The target is a TetR family transcriptional regulator from Cryobacterium: MINGRTDSCVEDTSLITLSVLIQVLPESRVESMATPDIAESRGRGRPPTVSVDAVAEIGLGLFLANGFDETTMTNIASAAGIGRKTLFNYFPNKADIVWNRFNRQLEDLTNALEHAPIDIVSTDAVVAAVLSGLHTHPAVLPIMRAEVTLIQAVPSLQSYAYMQGRPWRDAITRFIADREGLDPDDTLPEVLGHGYWHAMFVGFRKWLHSGQSSPLPYVETALRDYSRALQAAFAHEKTQ

The starting nanobody, numbered sequentially along its chain: EVQLVESGGGLVQAGGSLRLSCVASGITRPLIFMAWYRQPPGNERDWVATIFVPYTNYADSVKGRFTVSRDNAKNTLYLQMNSLEPEDTATYYCWDHLRRIWGQGTLVTVSS

A model of the two together, with the target as the first chain:
């Protein structure tokens, strides 16, 4: 039962497009990634304090140039022109530098799930929300490629990504359980949360090997392949 | 103090080529995260290309025609522009993302 609606339901053939995703994202977040603030080449005031994002980007550059294990927090602090205390306030450990953008992606995922139209299929809503959280202005795609490359290549970063990804998987698990009238502690919602997590990383892996600029088509394909396999399995089970 | 100065702009016929340079002065670190933007007359500044060493990406409108590169020894970022079209007419700016500074710009005019 959908509150405030008649008992009509959306057909299973309905699909979310990127235009629907734009409707659920804050306008300021989308626009702020397109063009940096315009200023004259000489500053109109003091240079800004080195931001957390800038420090992470410096660290990523060092990881790519010198190797993840070979780069120390002291190297990063020196390159960023900040003290070690400030660096550790920003990033408690080296792996957090690679994971710097994930909290924003998780926020975007969560917001998209919270605002998903009631009349769409829950798995379509999940696909749309995952793609929303991976918002990738083309100008910053080289950063995302750096992050995903390191995670795929460095075993300790793979382990860290799985551990840090728990809130992401839980958000999907809880959303599906709520939409389908299930207990989030049931096996099925948890399997789906884990399944979409790993499907997303399969999509990223295919993207890295393709050489193409955008990960979104590859991640979308992987997520939708997972959804179709589930739909086929459940439809068959119902007829048995 | 860090400054970026673009050069290499000018008038060129459609189908021609230009190479823009962006020389960075006062830097103590390599050019790692740099971009080119352009501002067509009467329009907003648009992204053209990014380099986050070793990775690059390009706007669809210039992909295959433009190449961003750098010479670390000279602290210089380049934009090689081939097969120029009249719609490429703009003031071109380099952007240092880590330091959040713009260059002063260099004008490119492509005539038909």
């Amino acid at each position: 039962m959908i509150n405030g609606r008649t008992d009509s339901c959306v057909e299973d053939t309905s699909l979310i497009t990127l235009s629907v995703l734009i409707q659920v994202l804050p306008e300021s977040r989308v626009e702020s990634m397109a063009t940096p603030d315009i200023a004259e080449s000489r500053g109109r005031g003091r240079p800004p304090t080195v931001s957390v994002d800038a420090v992470a980007e410096i660290g990523l550059g060092l990881f790519l140039a010198n190797g993840f294990d070979e780069t120390t927090m002291t190297n990063i602090a020196s390159a960023a022109g900040i003290g070690r205390k400030t660096l550790f306030n920003y990033f408690p450990n080296k792996a957090d530098i690679v994971w710097n953008r994930f909290n924003r992606q998780l926020e975007d995922l969560t917001n998209a799930l919270e605002h998903a139209p009631i009349d769409i299929v829950s798995t379509d809503a999940v696909v749309a929300a995952v793609l929303s959280g991976l918002h990738t202005h083309p100008a910053v795609l080289p950063i995302m490629r750096a992050e995903v490359t390191l995670i795929q290549a460095v075993p300790s970063l793979q382990s860290y990504a799985y551990m840090q990804g728990r809130p992401w998987r839980d958000a999907i698990t809880r959303f599906i359980a709520d939409r389908e009238g299930l207990d989030p502690d049931d096996t099925l919602p948890e399997v789906l949360g884990h399944g979409y997590w790993h499907a997303m990383f399969v999509g990223f892996r295919k993207w890295l090997h393709s050489g193409q600029s955008s990960p979104l088509p590859y991640v979308e394909t992987a997520l939708r392949d997972y959804s179709r396999a589930l739909q086929a399995a459940f439809a068959h089970e119902k007829t048995q | 103090e860090v400054q970026l100065v673009e050069s290499g702009g000018g008038l060129v016929q459609a189908g021609g080529s230009l190479r823009l340079s962006c020389v960075a002065s006062g830097i103590t670190r390599p050019l790692i995260f740099m971009a080119w933007y352009r501002q067509p007359p009467g329009n907003e500044r648009d992204w053209v290309a990014t380099i986050f060493v070793p990775y690059t990406n390009y706007a669809d409108s210039v992909k295959g025609r433009f190449t961003v590169s750098r010479d670390n020894a000279k602290n210089t970022l380049y934009l090689q522009m081939n097969s120029l079209e009249p719609e490429d007419t703009a003031t071109y700016y380099c952007w240092d993302h880590l330091r959040r500074i713009w260059g002063q710009g260099t004008l490119v005019t492509v005539s038909s």

Every structure and outcome here is predicted by computation, and none is measured.

In the binder, Phe33 of CDR1 rests against target Glu57 and Ile143, while Pro54 of CDR2 grazes target Leu64. What does Phe33→Ala/Pro54→Trp do?

Result: The mutant ranks far below the parent sequence, here the starting nanobody. No reliable binding mode emerges, and the effects of the two substitutions cannot be separated.

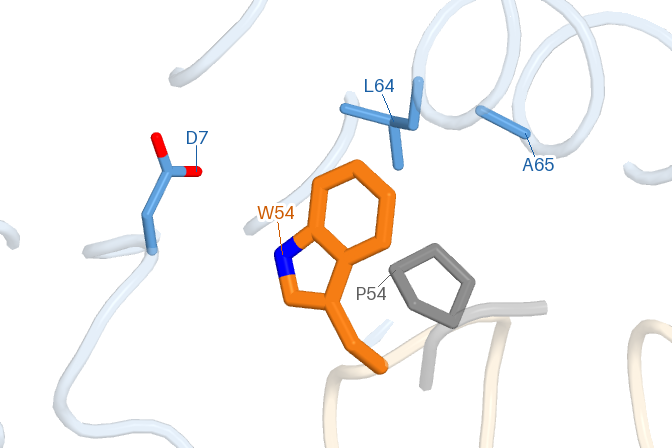
Pro54→Trp near target Leu64 and Ala65, with the old side chain gray, the new one orange and target residues blue. Throughout, dashed lines are the polar contacts of just the one model drawn; a bond that most other predictions lack is treated as absent in the text.

Binder Asn57, in CDR2, hydrogen-bonds to the backbone of target Pro138 and touches Pro142. How does Asn57→Lys fare?

Result: It is expected to hurt badly, and the binder's placement becomes uncertain. Lysine is probably too long to keep that backbone bond.

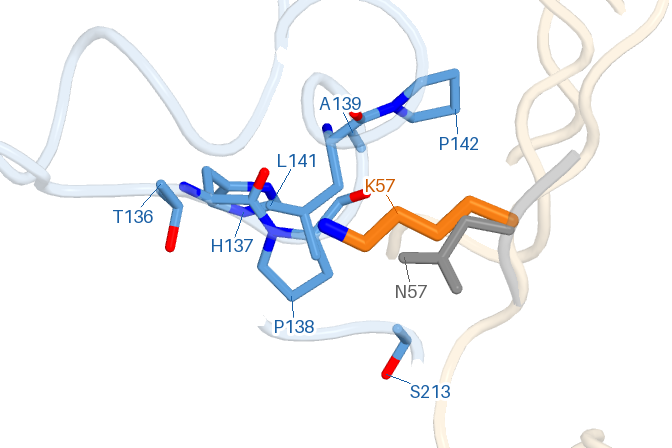
Asn57→Lys overlaid on the parent pose, near target Pro138 and Pro142.

Binder Arg29 (CDR1) and Thr50 (CDR2) contact target Ala79 and Ala139, respectively, and hydrogen-bond to their backbones. Thr50 also meets target Pro142. What follows from Arg29→His/Thr50→Ile?

Result: The pair ranks much lower, with no dependable complex. Isoleucine lacks threonine's hydrogen-bonding hydroxyl, but either substitution could be responsible.

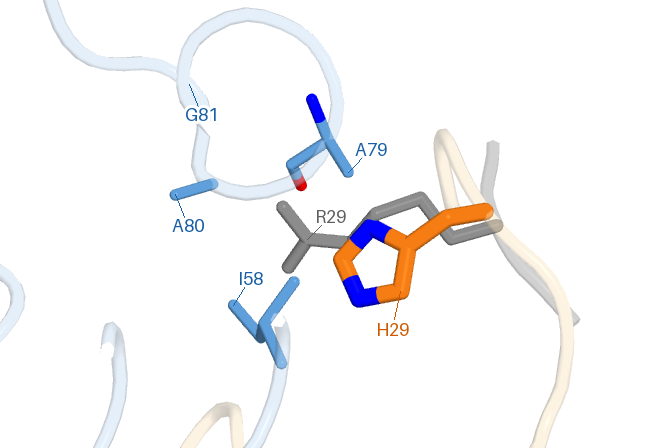
Arg29→His near target Ile58 and Ala79.

What if Phe33→Trp enlarges the binder ring that lies against target Glu57 and Ile143?

Result: The mutant ranks far lower and cannot be placed with confidence. The space may be too tight for an indole.

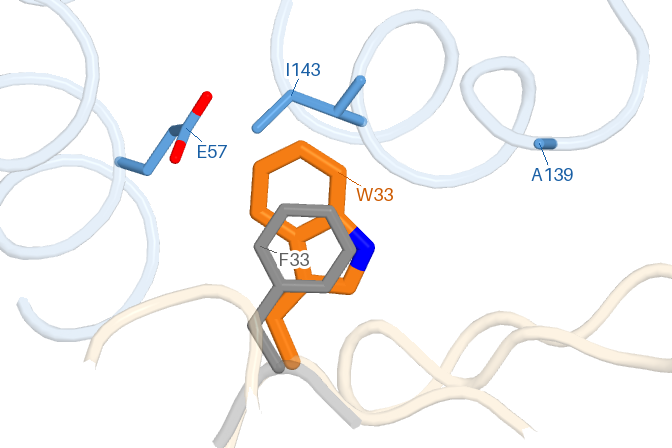
Phe33→Trp beside target Glu57 and Ile143.

Binder Tyr55, in CDR2, covers target Leu64, Pro142, Arg145 and Ala146. Does Tyr55→Trp help or hurt?

Result: It is expected to hurt greatly, leaving no convincing binding mode. The larger ring system may fit this patch poorly.

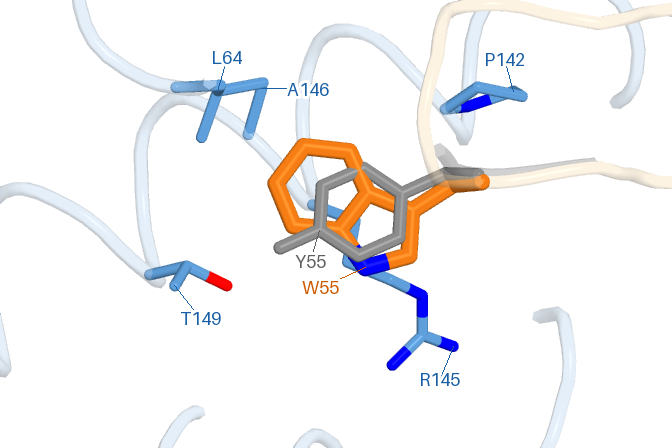
Tyr55→Trp overlaid on the parent pose, near target Leu64, Pro142 and Arg145.

Tyr55→Val/Trp95→Met puts a small side chain on that same patch and replaces the CDR3 ring lying on target Pro36. Where does it rank?

Result: Far lower, with the complex unresolved. Losing either aromatic surface could account for this.

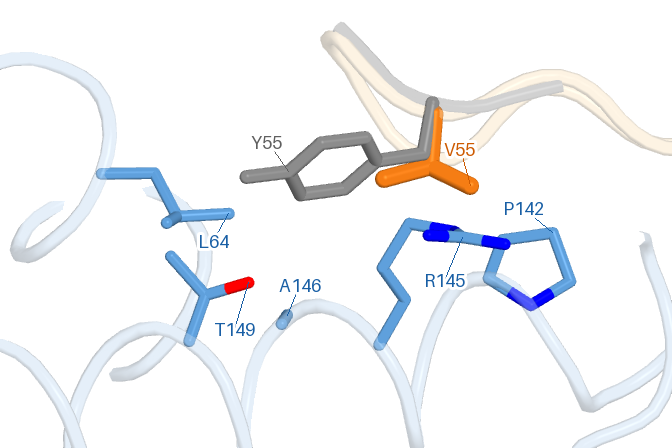
Tyr55→Val overlaid on the parent pose, near target Leu64, Pro142 and Ala146.

Binder Val53, in CDR2, brushes target Leu64, which Tyr55 also touches. What comes of making both polar with Val53→Thr/Tyr55→Asn?

Result: This mutant ranks much lower. Thr53 still brushes Leu64, while Asn55 hydrogen-bonds to the backbone of target Pro142 and contacts Pro142 and Arg145, but no longer Leu64 or Ala146. The new bond may not repay the lost nonpolar packing.

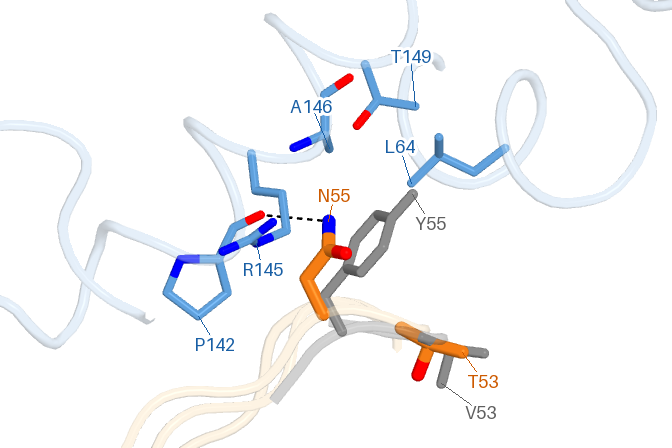
Val53→Thr/Tyr55→Asn near target Leu64, Pro142 and Arg145.

Tyr55→Phe/Arg100→His removes the hydroxyl from the ring over target Pro142 and Ala146 and changes a CDR3 residue with no consistent target contact. What is the effect?

Result: The pair is expected to help, and this mutant becomes the parent sequence. Phe55 keeps tyrosine's contacts and adds target Thr149, His100 grazes target Glu40, and binder Trp102 loses its hydrogen bond to the backbone of target Asp37. A plain phenyl ring may suit this largely nonpolar patch, though neither substitution is tested alone.

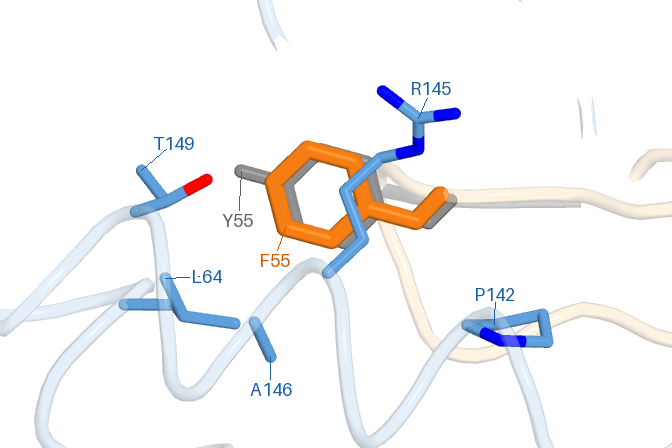
Tyr55→Phe among target Leu64, Pro142, Arg145, Ala146 and Thr149.

Binder Phe33 still sits on target Glu57 and Ile143. How does Phe33→Ala do by itself?

Result: It ranks far below the new parent sequence. Ala33 keeps only Ile143, and binder Leu98 also loses touch with Glu57. Binder His97 gains a hydrogen bond to Glu57 and Arg29 reaches target Ala80, but these apparently cannot replace the ring.

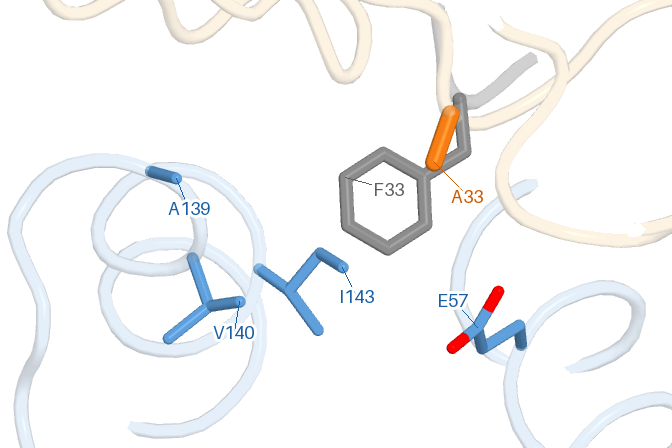
Phe33→Ala near target Glu57, Ala139 and Ile143.

In the parent sequence, Arg29 leans on target Ala79. What happens with Arg29→Phe?

Result: The mutant ranks higher and takes over as the parent sequence. Phe29 contacts target Ile58 and Leu62 as well as Ala79, suggesting that this hydrophobic patch prefers a nonpolar ring to a charge. Hydrogen bonds also form from binder His97 to target Glu57 and from binder Trp102 to the backbone of target Asp37.

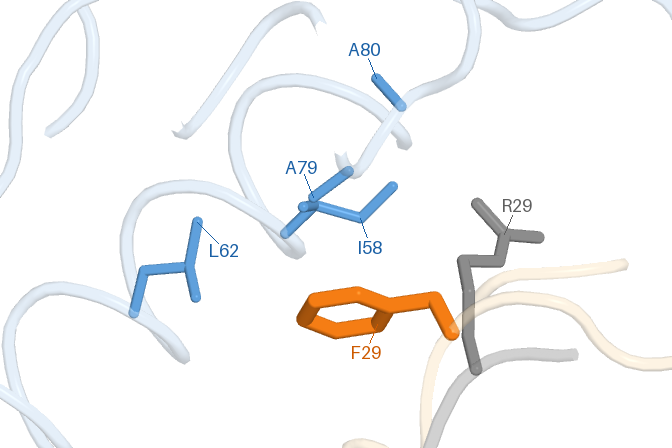
Arg29→Phe beside target Ile58, Leu62 and Ala79.

Binder Phe52, in CDR2, nestles among target Leu60, Leu64, Pro142, Ile143 and Ala146, and Phe33 shares Ile143. How does Phe33→Val/Phe52→Lys compare?

Result: It is expected to hurt severely, and no trustworthy pose is found. Burying a charge and removing two rings are both plausible costs.

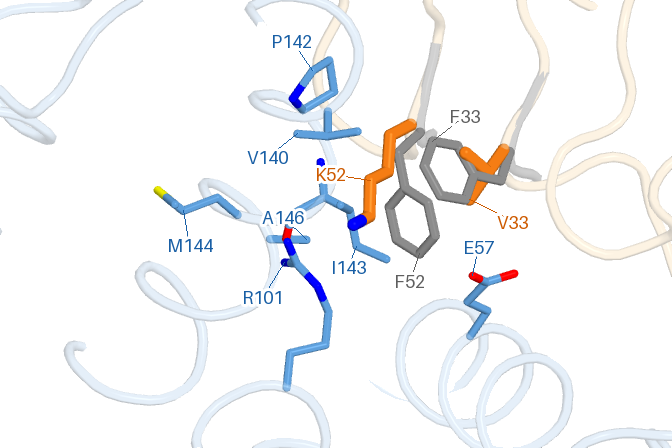
Phe33→Val/Phe52→Lys overlaid on the parent pose, near target Glu57, Ile143 and Ala146.

Binder Thr50 bonds to the backbone of target Ala139, while Leu98 of CDR3 touches target Ala54 and Ile58. What about Thr50→Trp/Leu98→Tyr?

Result: The mutant ranks far lower, with no settled placement. Either bulky ring might crowd the interface, and threonine's hydroxyl is gone.

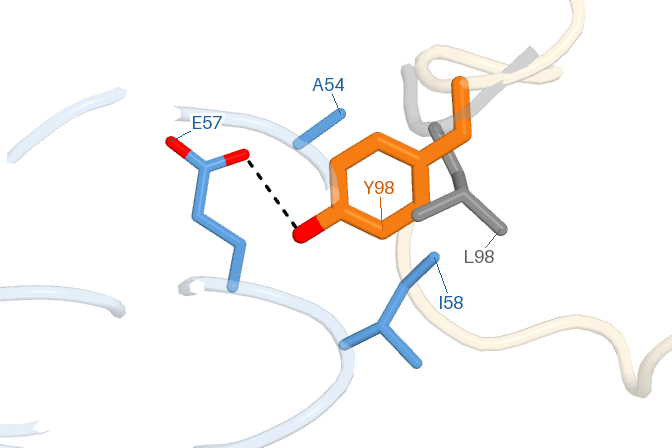
Leu98→Tyr near target Ala54, Glu57 and Ile58.

With Phe29 now in the binder, what does Phe33→Ala do at target Glu57 and Ile143?

Result: It ranks lower. Ala33 touches only Ile143, which binder His97 also reaches as the pose shifts. Phe29 leaves target Ala79 and Trp102 loses its bond to target Asp37, so the Phe33 ring may help position the whole binder.

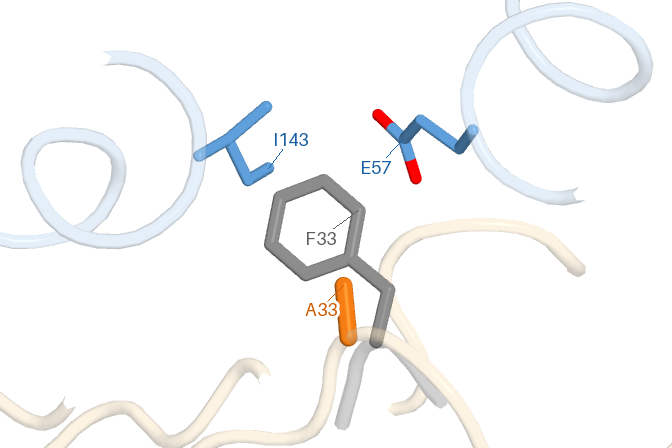
Phe33→Ala beside target Glu57 and Ile143.

Binder Pro54 skims target Leu64, and Phe55 spans the patch from Leu64 to Thr149. Where does Pro54→Leu/Phe55→Ile land?

Result: The pair is expected to hurt. Leu54 makes no lasting contact, and Ile55 loses Leu64 and Thr149, perhaps lacking the ring's reach. The binder shifts, bringing Val53 onto Leu64 but parting Phe29 from target Ala79 and breaking the His97 bond to target Glu57.

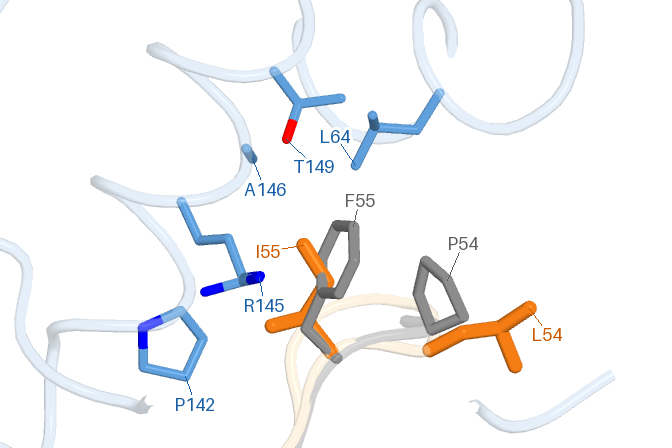
Pro54→Leu/Phe55→Ile near target Leu64, Pro142 and Thr149.

Binder Thr50 sits against target Ala139 and Pro142, and His100 lightly touches target Glu40. What does Thr50→Asp/His100→Arg bring?

Result: It ranks much lower and yields no reliable complex. Because the starting nanobody docks with Arg100, a buried Asp50 charge is the likelier cause, although it is not isolated.

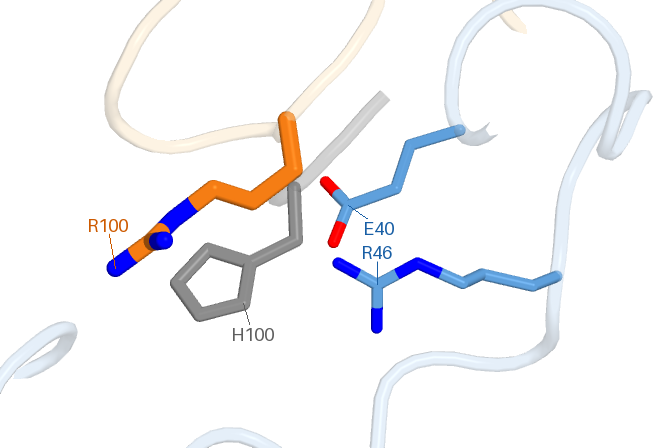
His100→Arg near target Glu40 and Arg46.

Phe52→Met puts a flexible, nonpolar binder side chain in place of the ring among target Leu60, Leu64, Pro142, Ile143 and Ala146. How does it rank?

Result: Far lower. Met52 keeps all these contacts except Leu64, a small change that does not explain so large a drop. The ring's rigid, flat shape may matter.

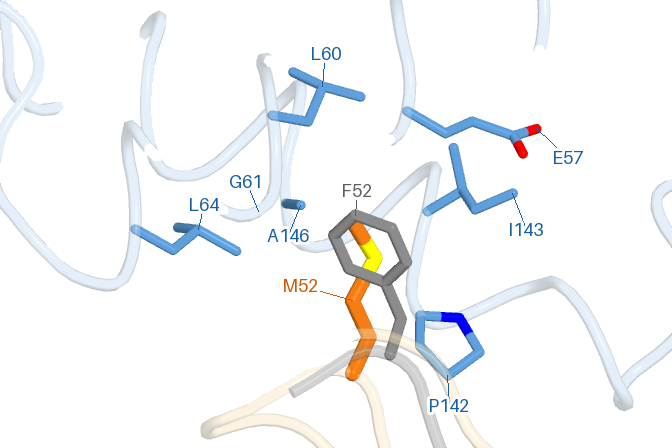
Phe52→Met among target Leu60, Leu64, Pro142, Ile143 and Ala146.

The best design carries Arg29→Phe/Tyr55→Phe/Arg100→His, ranks far higher than the start and has a confidently predicted interface: EVQLVESGGGLVQAGGSLRLSCVASGITFPLIFMAWYRQPPGNERDWVATIFVPFTNYADSVKGRFTVSRDNAKNTLYLQMNSLEPEDTATYYCWDHLRHIWGQGTLVTVSS

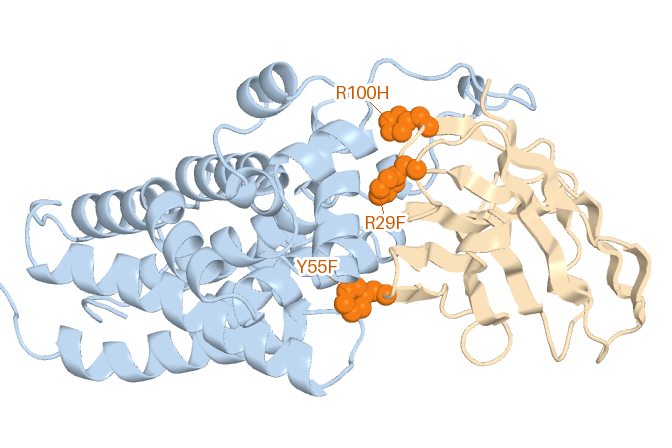
The final complex, with the target pale blue, the binder pale orange and side chains that differ from the start as orange spheres.

Against this target, the predictions favor phenylalanine at four binder positions: 29 on target Ile58, Leu62 and Ala79; 33 on Glu57 and Ile143; and 52 and 55 across the helices bearing Leu64 and Ala146. The gain at 55 is seen only together with His100. They also favor short polar side chains at binder Thr50 and Asn57, which bond to the target backbone at Ala139 and Pro138.

Around this core, the modelled interface keeps binder His97 bonded to target Glu57, Leu98 on target Ala54 and Ile58, Trp47 on target His137 to Ala139, and Tyr37, Trp95 and Trp102 around target Pro36, though none of these is varied alone. The predictions disfavor tryptophan at 33 or 55, alanine at 33, methionine at 52 and lysine at 57. Paired substitutions also argue, less directly, against shrinking 55, adding bulk or charge at 50, or placing a charge at 52.